Biochemist: The target is 4a-hydroxytetrahydrobiopterin dehydratase from Actinocrinis sp., and the binder is a small helical minibinder.
Target sequence: MAERAPLDHRTVEHLLGSLEGWTREGDTIRRVYQADDFPGAIHLVNVVAVLAEQARHHPDIDIRWRTLTFTLSTHDAGDKVTMADIRLAEQINDAISTQPAAR
Starting binder sequence: GYSEEEKIRAARALKIVFRYLTDYGPDPEAAFSLFRFLVSRFREALDAPPEEAERAWRRFERMLEAIRRIAEEAREERRRRRRRRRR

In silico complex, binder last:
């Protein structure tokens, strides 16, 4: 599928210029996000889980209290970044921007 | 929202970027992936409800600029490699 074509690092860096909070970490892209509290962090994880299932493409998610780390790459593209990763990163950013504010 | 004229301008820019990407070179699958993604952002912006329209268009414009720069840099790199081989 064309969406899963591996992208070189320079291309990824250009695309990340349009993605708030995401950095390239070798052959992955990564975002660290700290929620206002633990229930908020878990809520975001559940929202992202639905997005990932709909996309049939899933991030690695590390949960440390209220701090989340999302890591994306595409296994069947040789563990490289593809546009599938970029699309999901955008959806994760949209989900972050719509998080309810905690008091 | 965006005016009809702004939408037509965006569609023209999309066609120009497609032409640049078809000249991109040795990795046509990556080029098509970039273009398909850009088309996806364009369609989402066209279909966005009024309360989301400005955000959707800004997202499209940012991606358009990023992909245009990718295509331009790839073209320039190819020109440099051709000159080195001829010399």
Nothing here has been measured in a laboratory: the structures are computed, and each effect is called from a structure prediction model's own score for the interface. The first variant carries one mutation, Phe37 to Leu. In the parent, Phe37 sits on the binder's second helix and packs against the target's Met83, Arg87 and Glu90. Would the variant bind the target less well than the parent?

Structural biologist: Yes, much less well, by prediction. The model finds no pose it trusts for this variant, so there are no new contacts to read. A likely reason is that leucine is smaller than phenylalanine and has no aromatic ring, so it fills less of the space beside those three residues. The parent is unchanged.

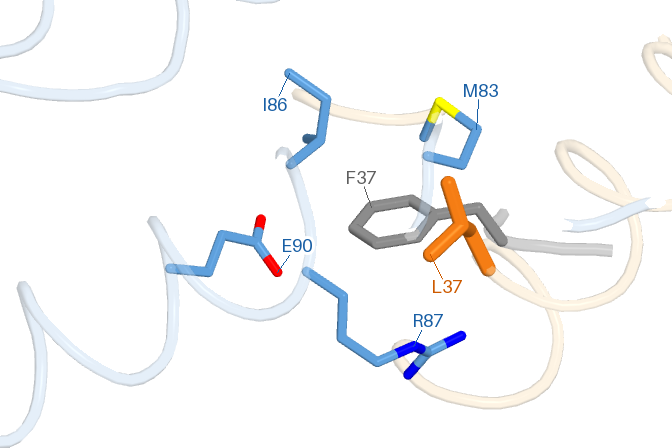
Close-up of Phe37 to Leu, laid onto the earlier design's pose, with the old side chain in gray, the new one in orange and the target's Met83, Ile86, Arg87 and Glu90 in blue. These views use one predicted model apiece and draw its polar contacts as dashes; the text follows the consensus of the predictions, so the two can differ.

Biochemist: Next, four mutations together: Asp27 to Asn, Glu29 to Asp, Arg59 to Glu and Met63 to His. Asp27, in a loop, grazes the target's Pro6, and Glu29, on helix 2, grazes Ala2 and Ala5. On helix 3, Arg59 packs on Glu90 and forms a salt bridge with Asp94, while Met63 lightly touches Leu15, Ser18, Ile86 and Glu90. Might this variant be expected to bind more poorly?

Structural biologist: Yes, far poorer binding is expected, and again no reliable pose emerges. The likeliest culprit is Arg59 to Glu, which would set a negative charge near the target's acidic Glu90 and Asp94. With four mutations made at once, that remains a suspicion. The parent stays as it was.

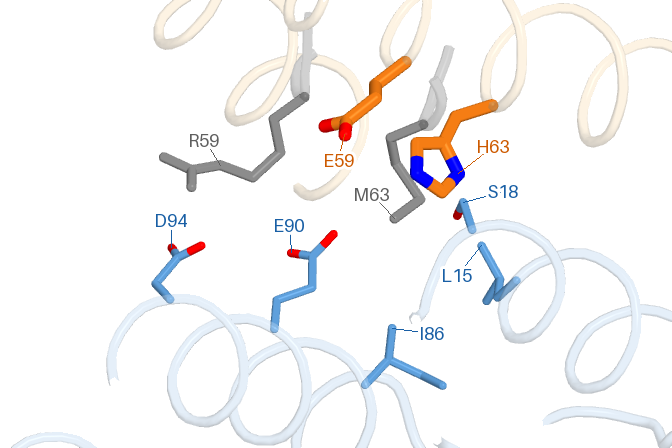
Close-up of Met63 to His and Arg59 to Glu, with the target's Leu15, Ser18, Ile86, Glu90 and Asp94.

Biochemist: Another set of four: Leu34 to Met, Arg36 to Met, Ser40 to Val and Ile67 to Tyr. Leu34, on helix 2, packs on the target's Thr11, Leu15 and Met83. On the same helix, Arg36 grazes Ala2 and Ser40 hydrogen-bonds to Arg87. Ile67, on helix 3, grazes Leu15. How would you characterise the impact on the bound state?

Structural biologist: The bound state is predicted to be strongly destabilised, with no dependable pose to inspect. One plausible contributor is Ser40 to Val, since valine's side chain cannot hydrogen-bond to Arg87. The other three mutations could matter as much, and nothing here separates them. None is kept.

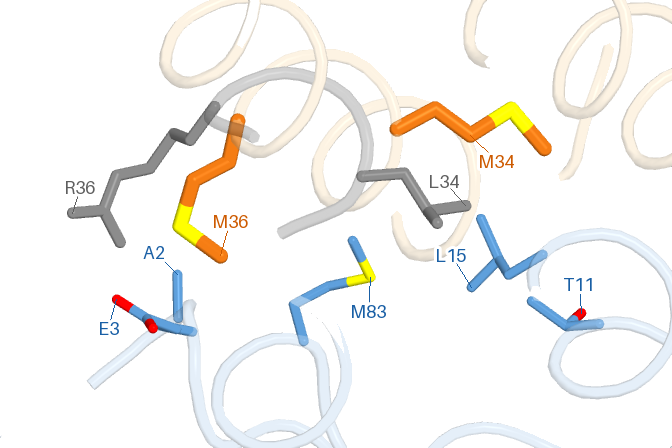
Close-up of Leu34 to Met and Arg36 to Met, laid onto the earlier design's pose, with the target's Ala2, Glu3, Thr11, Leu15 and Met83.

Biochemist: Now Ala13 to Glu, Glu29 to Asp, Ser40 to Asp and Arg69 to Thr. Ala13, on helix 1, has no steady contact with the target. Glu29 grazes Ala2 and Ala5, Ser40 has its hydrogen bond to Arg87, and Arg69, on helix 3, grazes His14. Which way does binding go?

Structural biologist: Upward: binding is predicted to improve. Asp40 now forms a salt bridge with the target's Arg87, and Asp29 packs on Ala2. Position 13 still touches nothing, and Thr69 only grazes His14. The probable gain is at position 40, where a negative charge meets a positive one, though the four mutations were not tested apart. All four carry forward into the new parent.

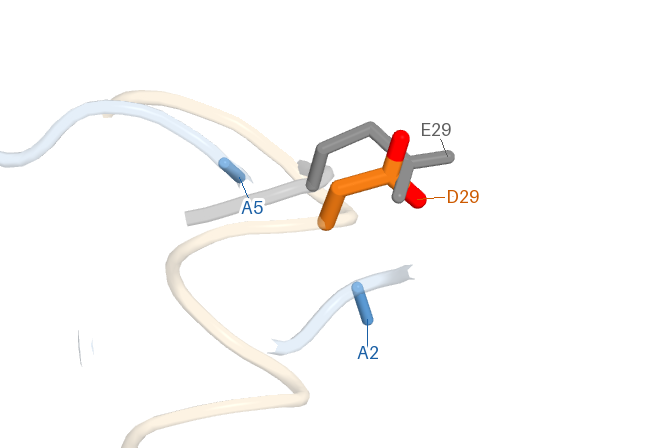
Close-up of Glu29 to Asp, with the target's Ala2 and Ala5.

Biochemist: On that parent, a single mutation: Ala56 to Lys, on helix 3. Ala56 has no steady contact with the target. Could you give me your verdict: a help, a hindrance, or neither?

Structural biologist: A help, according to the prediction. Yet Lys56 makes no steady contact either, so the contacts don't explain the gain. One possibility is that an added positive charge suits a target surface that has acidic residues such as Glu90 and Asp94 nearby. Lys56 joins the parent.

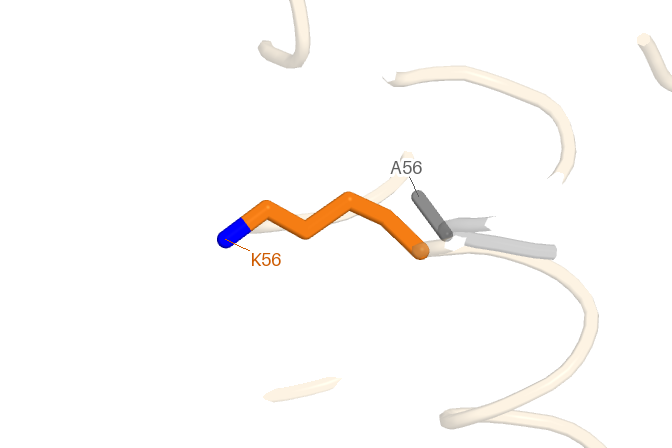
Close-up of Ala56 to Lys, with no target residue close enough to be drawn.

Biochemist: Then Asp27 to Ala with Leu34 to Gln. Asp27 grazes the target's Ala5 and Pro6, and Leu34 still packs on Thr11, Leu15 and Met83. Does this pair make the binder a better one?

Structural biologist: No, a much worse one, as modelled. Gln34 keeps Met83 but loses Thr11 and Leu15, and Ala27 touches nothing steadily. Elsewhere, the binder's Tyr24 loses its hydrogen bond to Thr11, and Arg59 its salt bridge with Glu90. Polar glutamine probably suits the greasy surface of Leu15 and Met83 less well than leucine, although Asp27 to Ala may share the blame. The parent keeps Asp27 and Leu34.

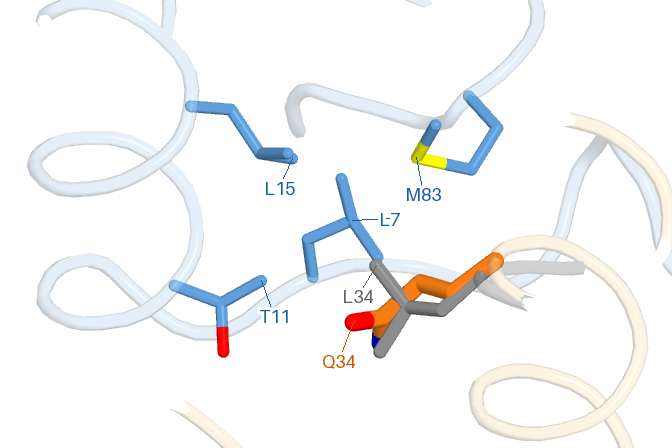
Close-up of Leu34 to Gln, with the target's Leu7, Thr11, Leu15 and Met83.

Biochemist: Two swaps to lysine: Tyr20, on helix 1, and Arg41, on helix 2. Tyr20 has no steady target contact. Arg41 packs on and salt-bridges Glu90, but its positive charge also lies close to the target's Arg87. Would this variant bind less well than the parent?

Structural biologist: No, it is predicted to bind better. Lys41 keeps both the packing and the salt bridge with Glu90, and is no longer listed as crowding Arg87, though the binder's Arg36 now comes close to that residue. Met63 also gains packing on Leu19. Relief of like-charge repulsion at position 41 may help, but the two swaps were made together. Both lysines enter the parent.

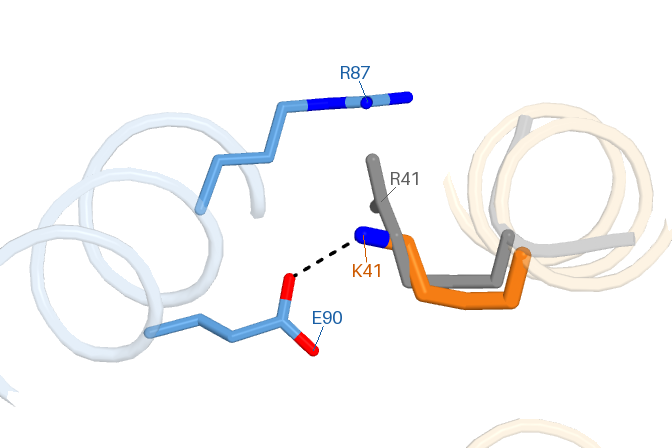
Close-up of Arg41 to Lys, with the target's Arg87 and Glu90.

Biochemist: Four more: Tyr24 to His, Asp27 to Glu, Asp40 to Ser and Lys41 to Gly. In this parent, Tyr24, in a loop, packs on and hydrogen-bonds to Thr11. Asp27 grazes Ala5 and Pro6, Asp40 salt-bridges Arg87, and Lys41 holds Glu90. Might poorer binding be expected?

Structural biologist: Yes, much poorer. All four positions lose steady contact with the target, and Met63 loses Leu19. Serine and glycine carry no charge, so the salt bridges to Arg87 and Glu90 cannot form, which is probably a large part of the loss. How much each mutation costs can't be told. The parent is unchanged.

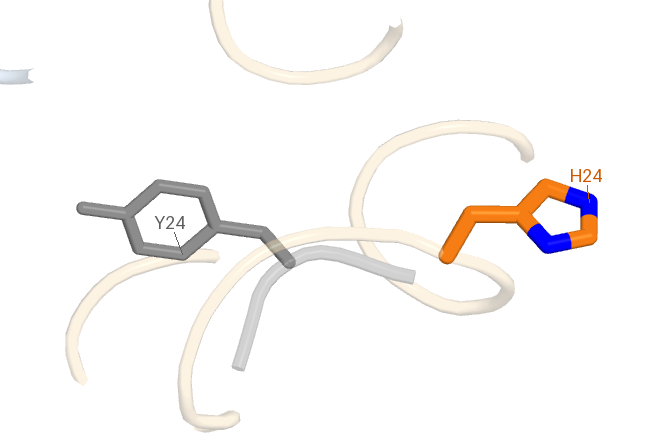
Close-up of Tyr24 to His, the old binder laid onto the new pose, with no target residue close enough to be drawn.

Biochemist: Phe37 to Leu again, alone, but in the improved parent. Here Phe37 packs on the target's Met83, Ile86, Arg87 and Glu90. What is the impact on the bound state?

Structural biologist: It is predicted to be strongly destabilised. This time there is a pose to read: Leu37 keeps Met83 and Arg87 but loses Ile86 and Glu90. Ser33 also loses Ala2, and Leu34 loses Thr11. A new salt bridge from Lys56 to Asp94 doesn't make up for it. The smaller, non-aromatic side chain probably covers too little here. Phe37 stays.

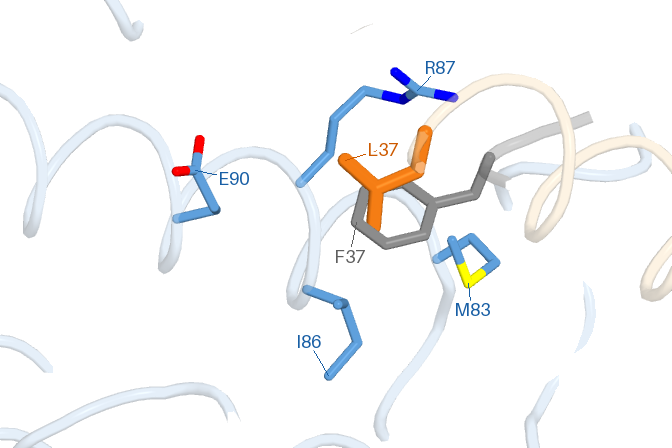
Close-up of Phe37 to Leu, with the target's Met83, Ile86, Arg87 and Glu90.

Biochemist: Consider Glu5 to Arg on helix 1 with Arg68 to Asn on helix 3. Neither residue has a steady target contact. In which direction does binding move?

Structural biologist: No directional change is predicted. The new residues don't touch the target either, which fits a neutral result. The parent keeps Glu5 and Arg68.

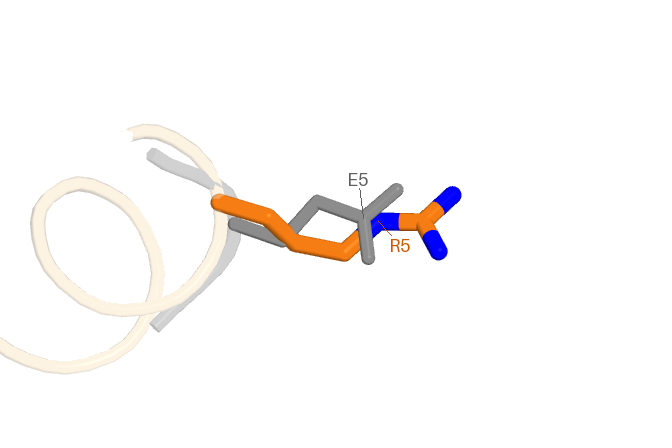
Close-up of Glu5 to Arg, with no target residue close enough to be drawn.

Biochemist: Ile70 to Tyr, on helix 3. Ile70 packs on the target's Thr11, His14 and Leu15. A help, a hindrance, or neither?

Structural biologist: A hindrance, and a large one by prediction. Tyr70 does gain a hydrogen bond to Thr11 and packing on Arg10, but it loses Leu15, and Tyr24 gives up both its contacts with Thr11. The bulkier, more polar side chain probably fits this spot less well than compact, greasy isoleucine. Ile70 stays.

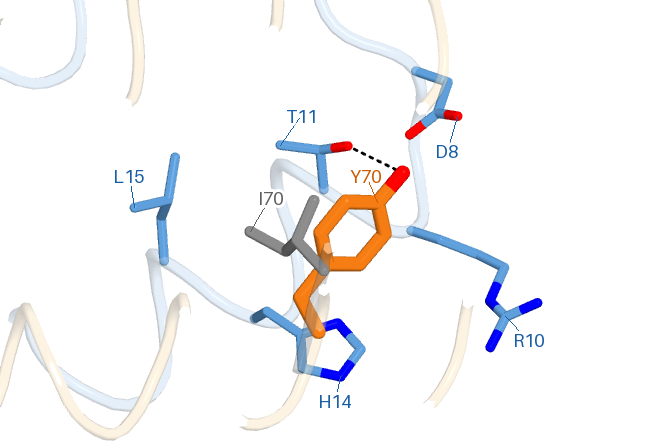
Close-up of Ile70 to Tyr, with the target's Asp8, Arg10, Thr11, His14 and Leu15.

Biochemist: Ser33 to Gln, on helix 2. Ser33 packs on the target's Ala2, Glu3 and Met83. Does the longer side chain make this a better binder?

Structural biologist: No, a worse one, as computed. Gln33 packs on the same three residues, so its own contacts don't explain the loss. Met63 does shift, leaving Ser18 and Leu19 for Glu90. Perhaps the extra length is hard to accommodate. The parent keeps Ser33.

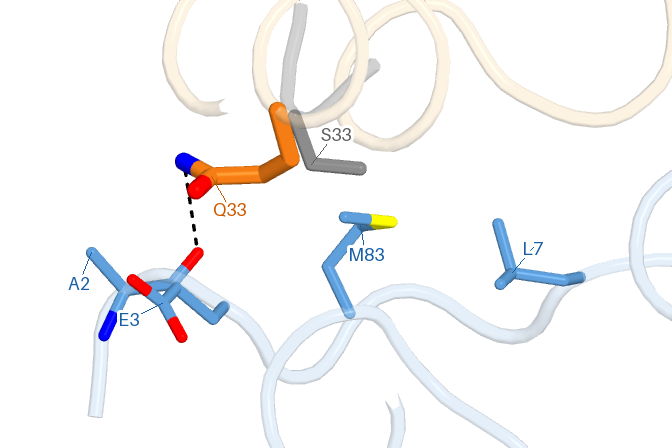
Close-up of Ser33 to Gln, with the target's Ala2, Glu3, Leu7 and Met83.

Biochemist: Phe37 to Asn, replacing the same packing on Met83, Ile86, Arg87 and Glu90 with a small polar side chain. Would this bind less well than the parent?

Structural biologist: Yes, less well, by prediction. Asn37 keeps only Met83, and Lys41 and Arg59 both lose their packing on Glu90. Losing the bulky aromatic ring is again the likely reason. Oddly, the predicted drop is smaller than with leucine, and the contacts don't say why. Phe37 remains.

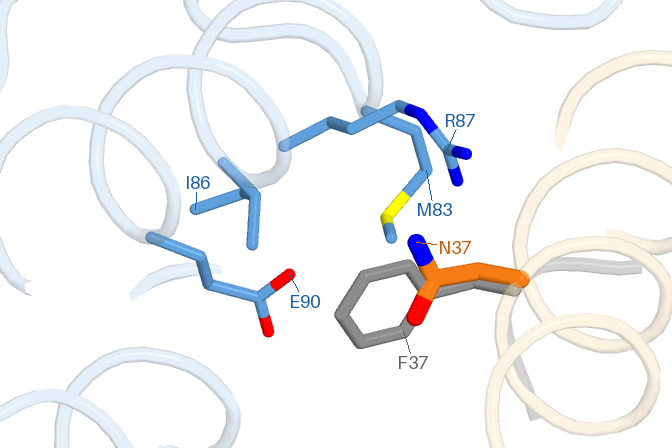
Close-up of Phe37 to Asn, with the target's Met83, Ile86, Arg87 and Glu90.

Biochemist: Phe37 to Leu once more, now paired with Glu52 to His on helix 3, where Glu52 has no steady target contact. Is poorer binding expected?

Structural biologist: Yes, far poorer. Leu37 again holds only Met83 and Arg87, while His52 touches nothing. Tyr24 and Leu34 lose their packing on Thr11. The leucine alone already gives a large predicted loss, so the histidine isn't needed to explain this one, and its own effect stays unknown. Neither mutation is kept.

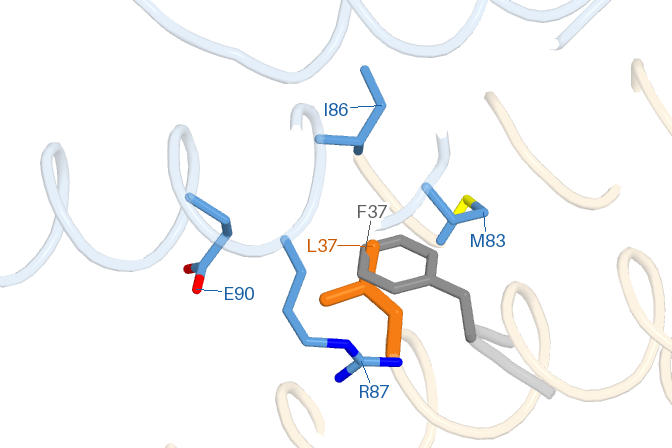
Close-up of Phe37 to Leu, with the target's Met83, Ile86, Arg87 and Glu90.

Biochemist: Gly1 to Ser and Arg85 to Gly, near the two ends of the chain. Neither residue steadily contacts the target. What happens to the bound state?

Structural biologist: It is predicted to be essentially unaltered. Ser1 and Gly85 make no steady contacts either, in keeping with positions away from the interface. The parent is left as it was.

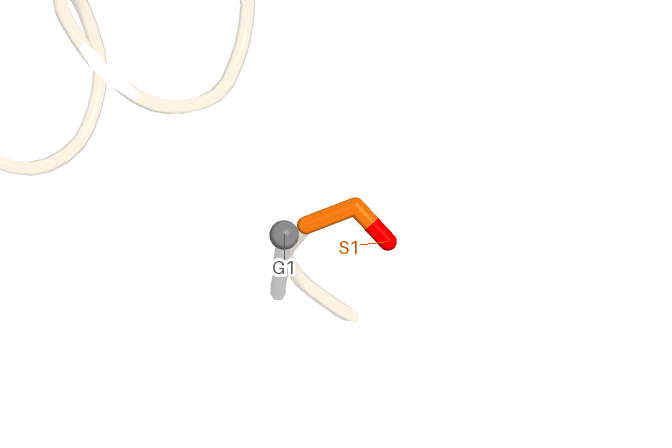
Close-up of Gly1 to Ser, with no target residue close enough to be drawn.

Biochemist: Asp23 to Glu, on helix 1, with Phe37 to Leu. Asp23 has no steady target contact, and Phe37 has its usual four partners. Which direction?

Structural biologist: Sharply downward, by prediction. Leu37 keeps only Met83, Tyr24 loses Thr11 altogether, and Ser33 loses Ala2. Glu23 makes no steady contact. The loss of the aromatic ring probably dominates, as it does when leucine is tested alone. The parent stands.

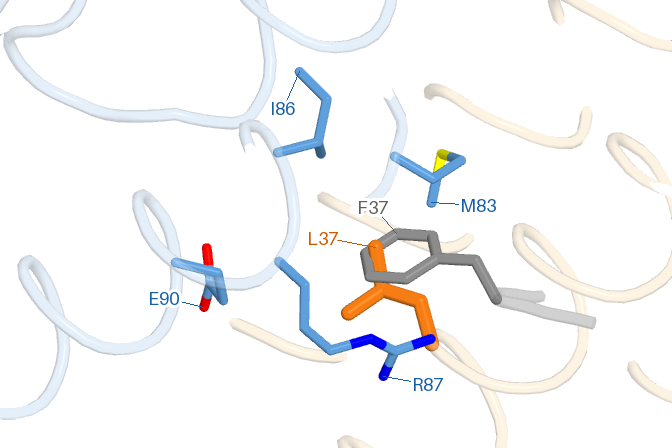
Close-up of Phe37 to Leu, with the target's Met83, Ile86, Arg87 and Glu90.

Biochemist: Phe32 to Glu with Phe37 to Leu, both on helix 2. Phe32 packs on the target's Ala2, and Phe37 on its four residues. Your verdict?

Structural biologist: A marked hindrance, as modelled. Glu32 loses Ala2, and Leu37 keeps only Met83. Ser33 and Leu34 lose contacts as well. Trading a greasy aromatic for a charged side chain beside Ala2 may add to the harm, but the leucine is costly by itself, so the glutamate's share is unclear. Both phenylalanines stay.

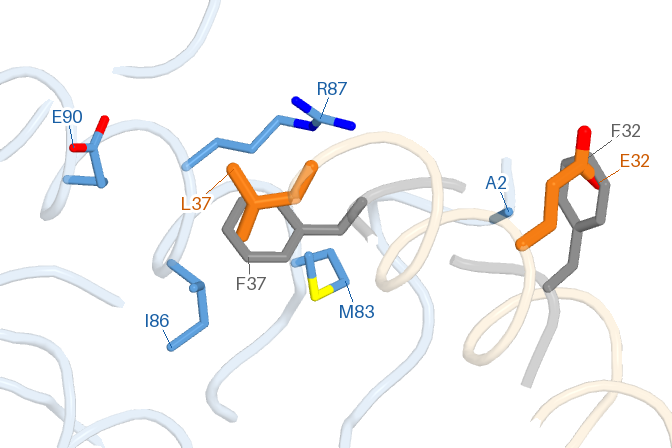
Close-up of Phe37 to Leu and Phe32 to Glu, with the target's Ala2, Met83, Ile86, Arg87 and Glu90.

Biochemist: Which design comes out best overall, and what does it carry?

Structural biologist: The parent that gained Lys20 and Lys41 is never overtaken. Relative to the start it has Ala13 to Glu, Tyr20 to Lys, Glu29 to Asp, Ser40 to Asp, Arg41 to Lys, Ala56 to Lys and Arg69 to Thr, and its predicted binding is far better.
Final binder sequence: GYSEEEKIRAARELKIVFRKLTDYGPDPDAAFSLFRFLVDKFREALDAPPEEAERKWRRFERMLEAIRTIAEEAREERRRRRRRRRR

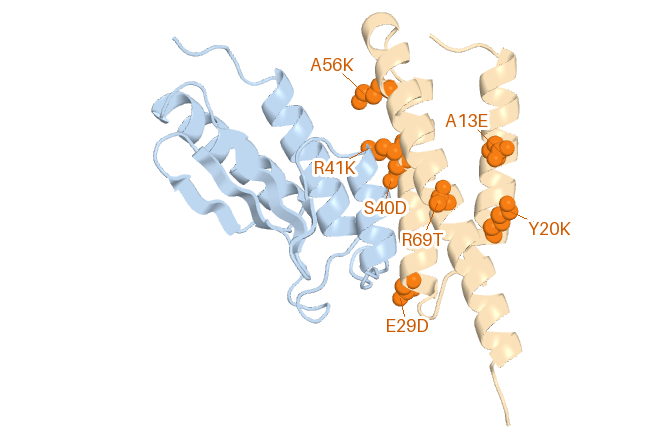
The whole final complex, with the target in pale blue, the binder in pale orange and the side chains that differ from the start as orange spheres.

Biochemist: So what does this target want from a binder?

Structural biologist: The predictions favor a large aromatic at position 37, against Met83, Ile86, Arg87 and Glu90; leucine and asparagine both lose there. They favor compact, greasy isoleucine at 70, beside Thr11, His14 and Leu15, and small serine rather than glutamine at 33. Leucine at 34 looks right for Thr11, Leu15 and Met83, though its replacements were only tried alongside other mutations.

Charge should complement the target. An acid at 40 pairs with Arg87, and a base at 41 pairs with Glu90, with lysine apparently preferable to arginine. Arginine at 59 faces Glu90 and Asp94, so an acid there is best avoided. These lessons also rest on combined mutations, so hold them less firmly.

Away from the interface, the paired changes at 5 and 68, and at 1 and 85, look neutral. But Lys56 helps without touching the target, so lack of contact doesn't guarantee lack of effect. And a new hydrogen bond is no bargain if it costs good packing, as tyrosine at 70 suggests.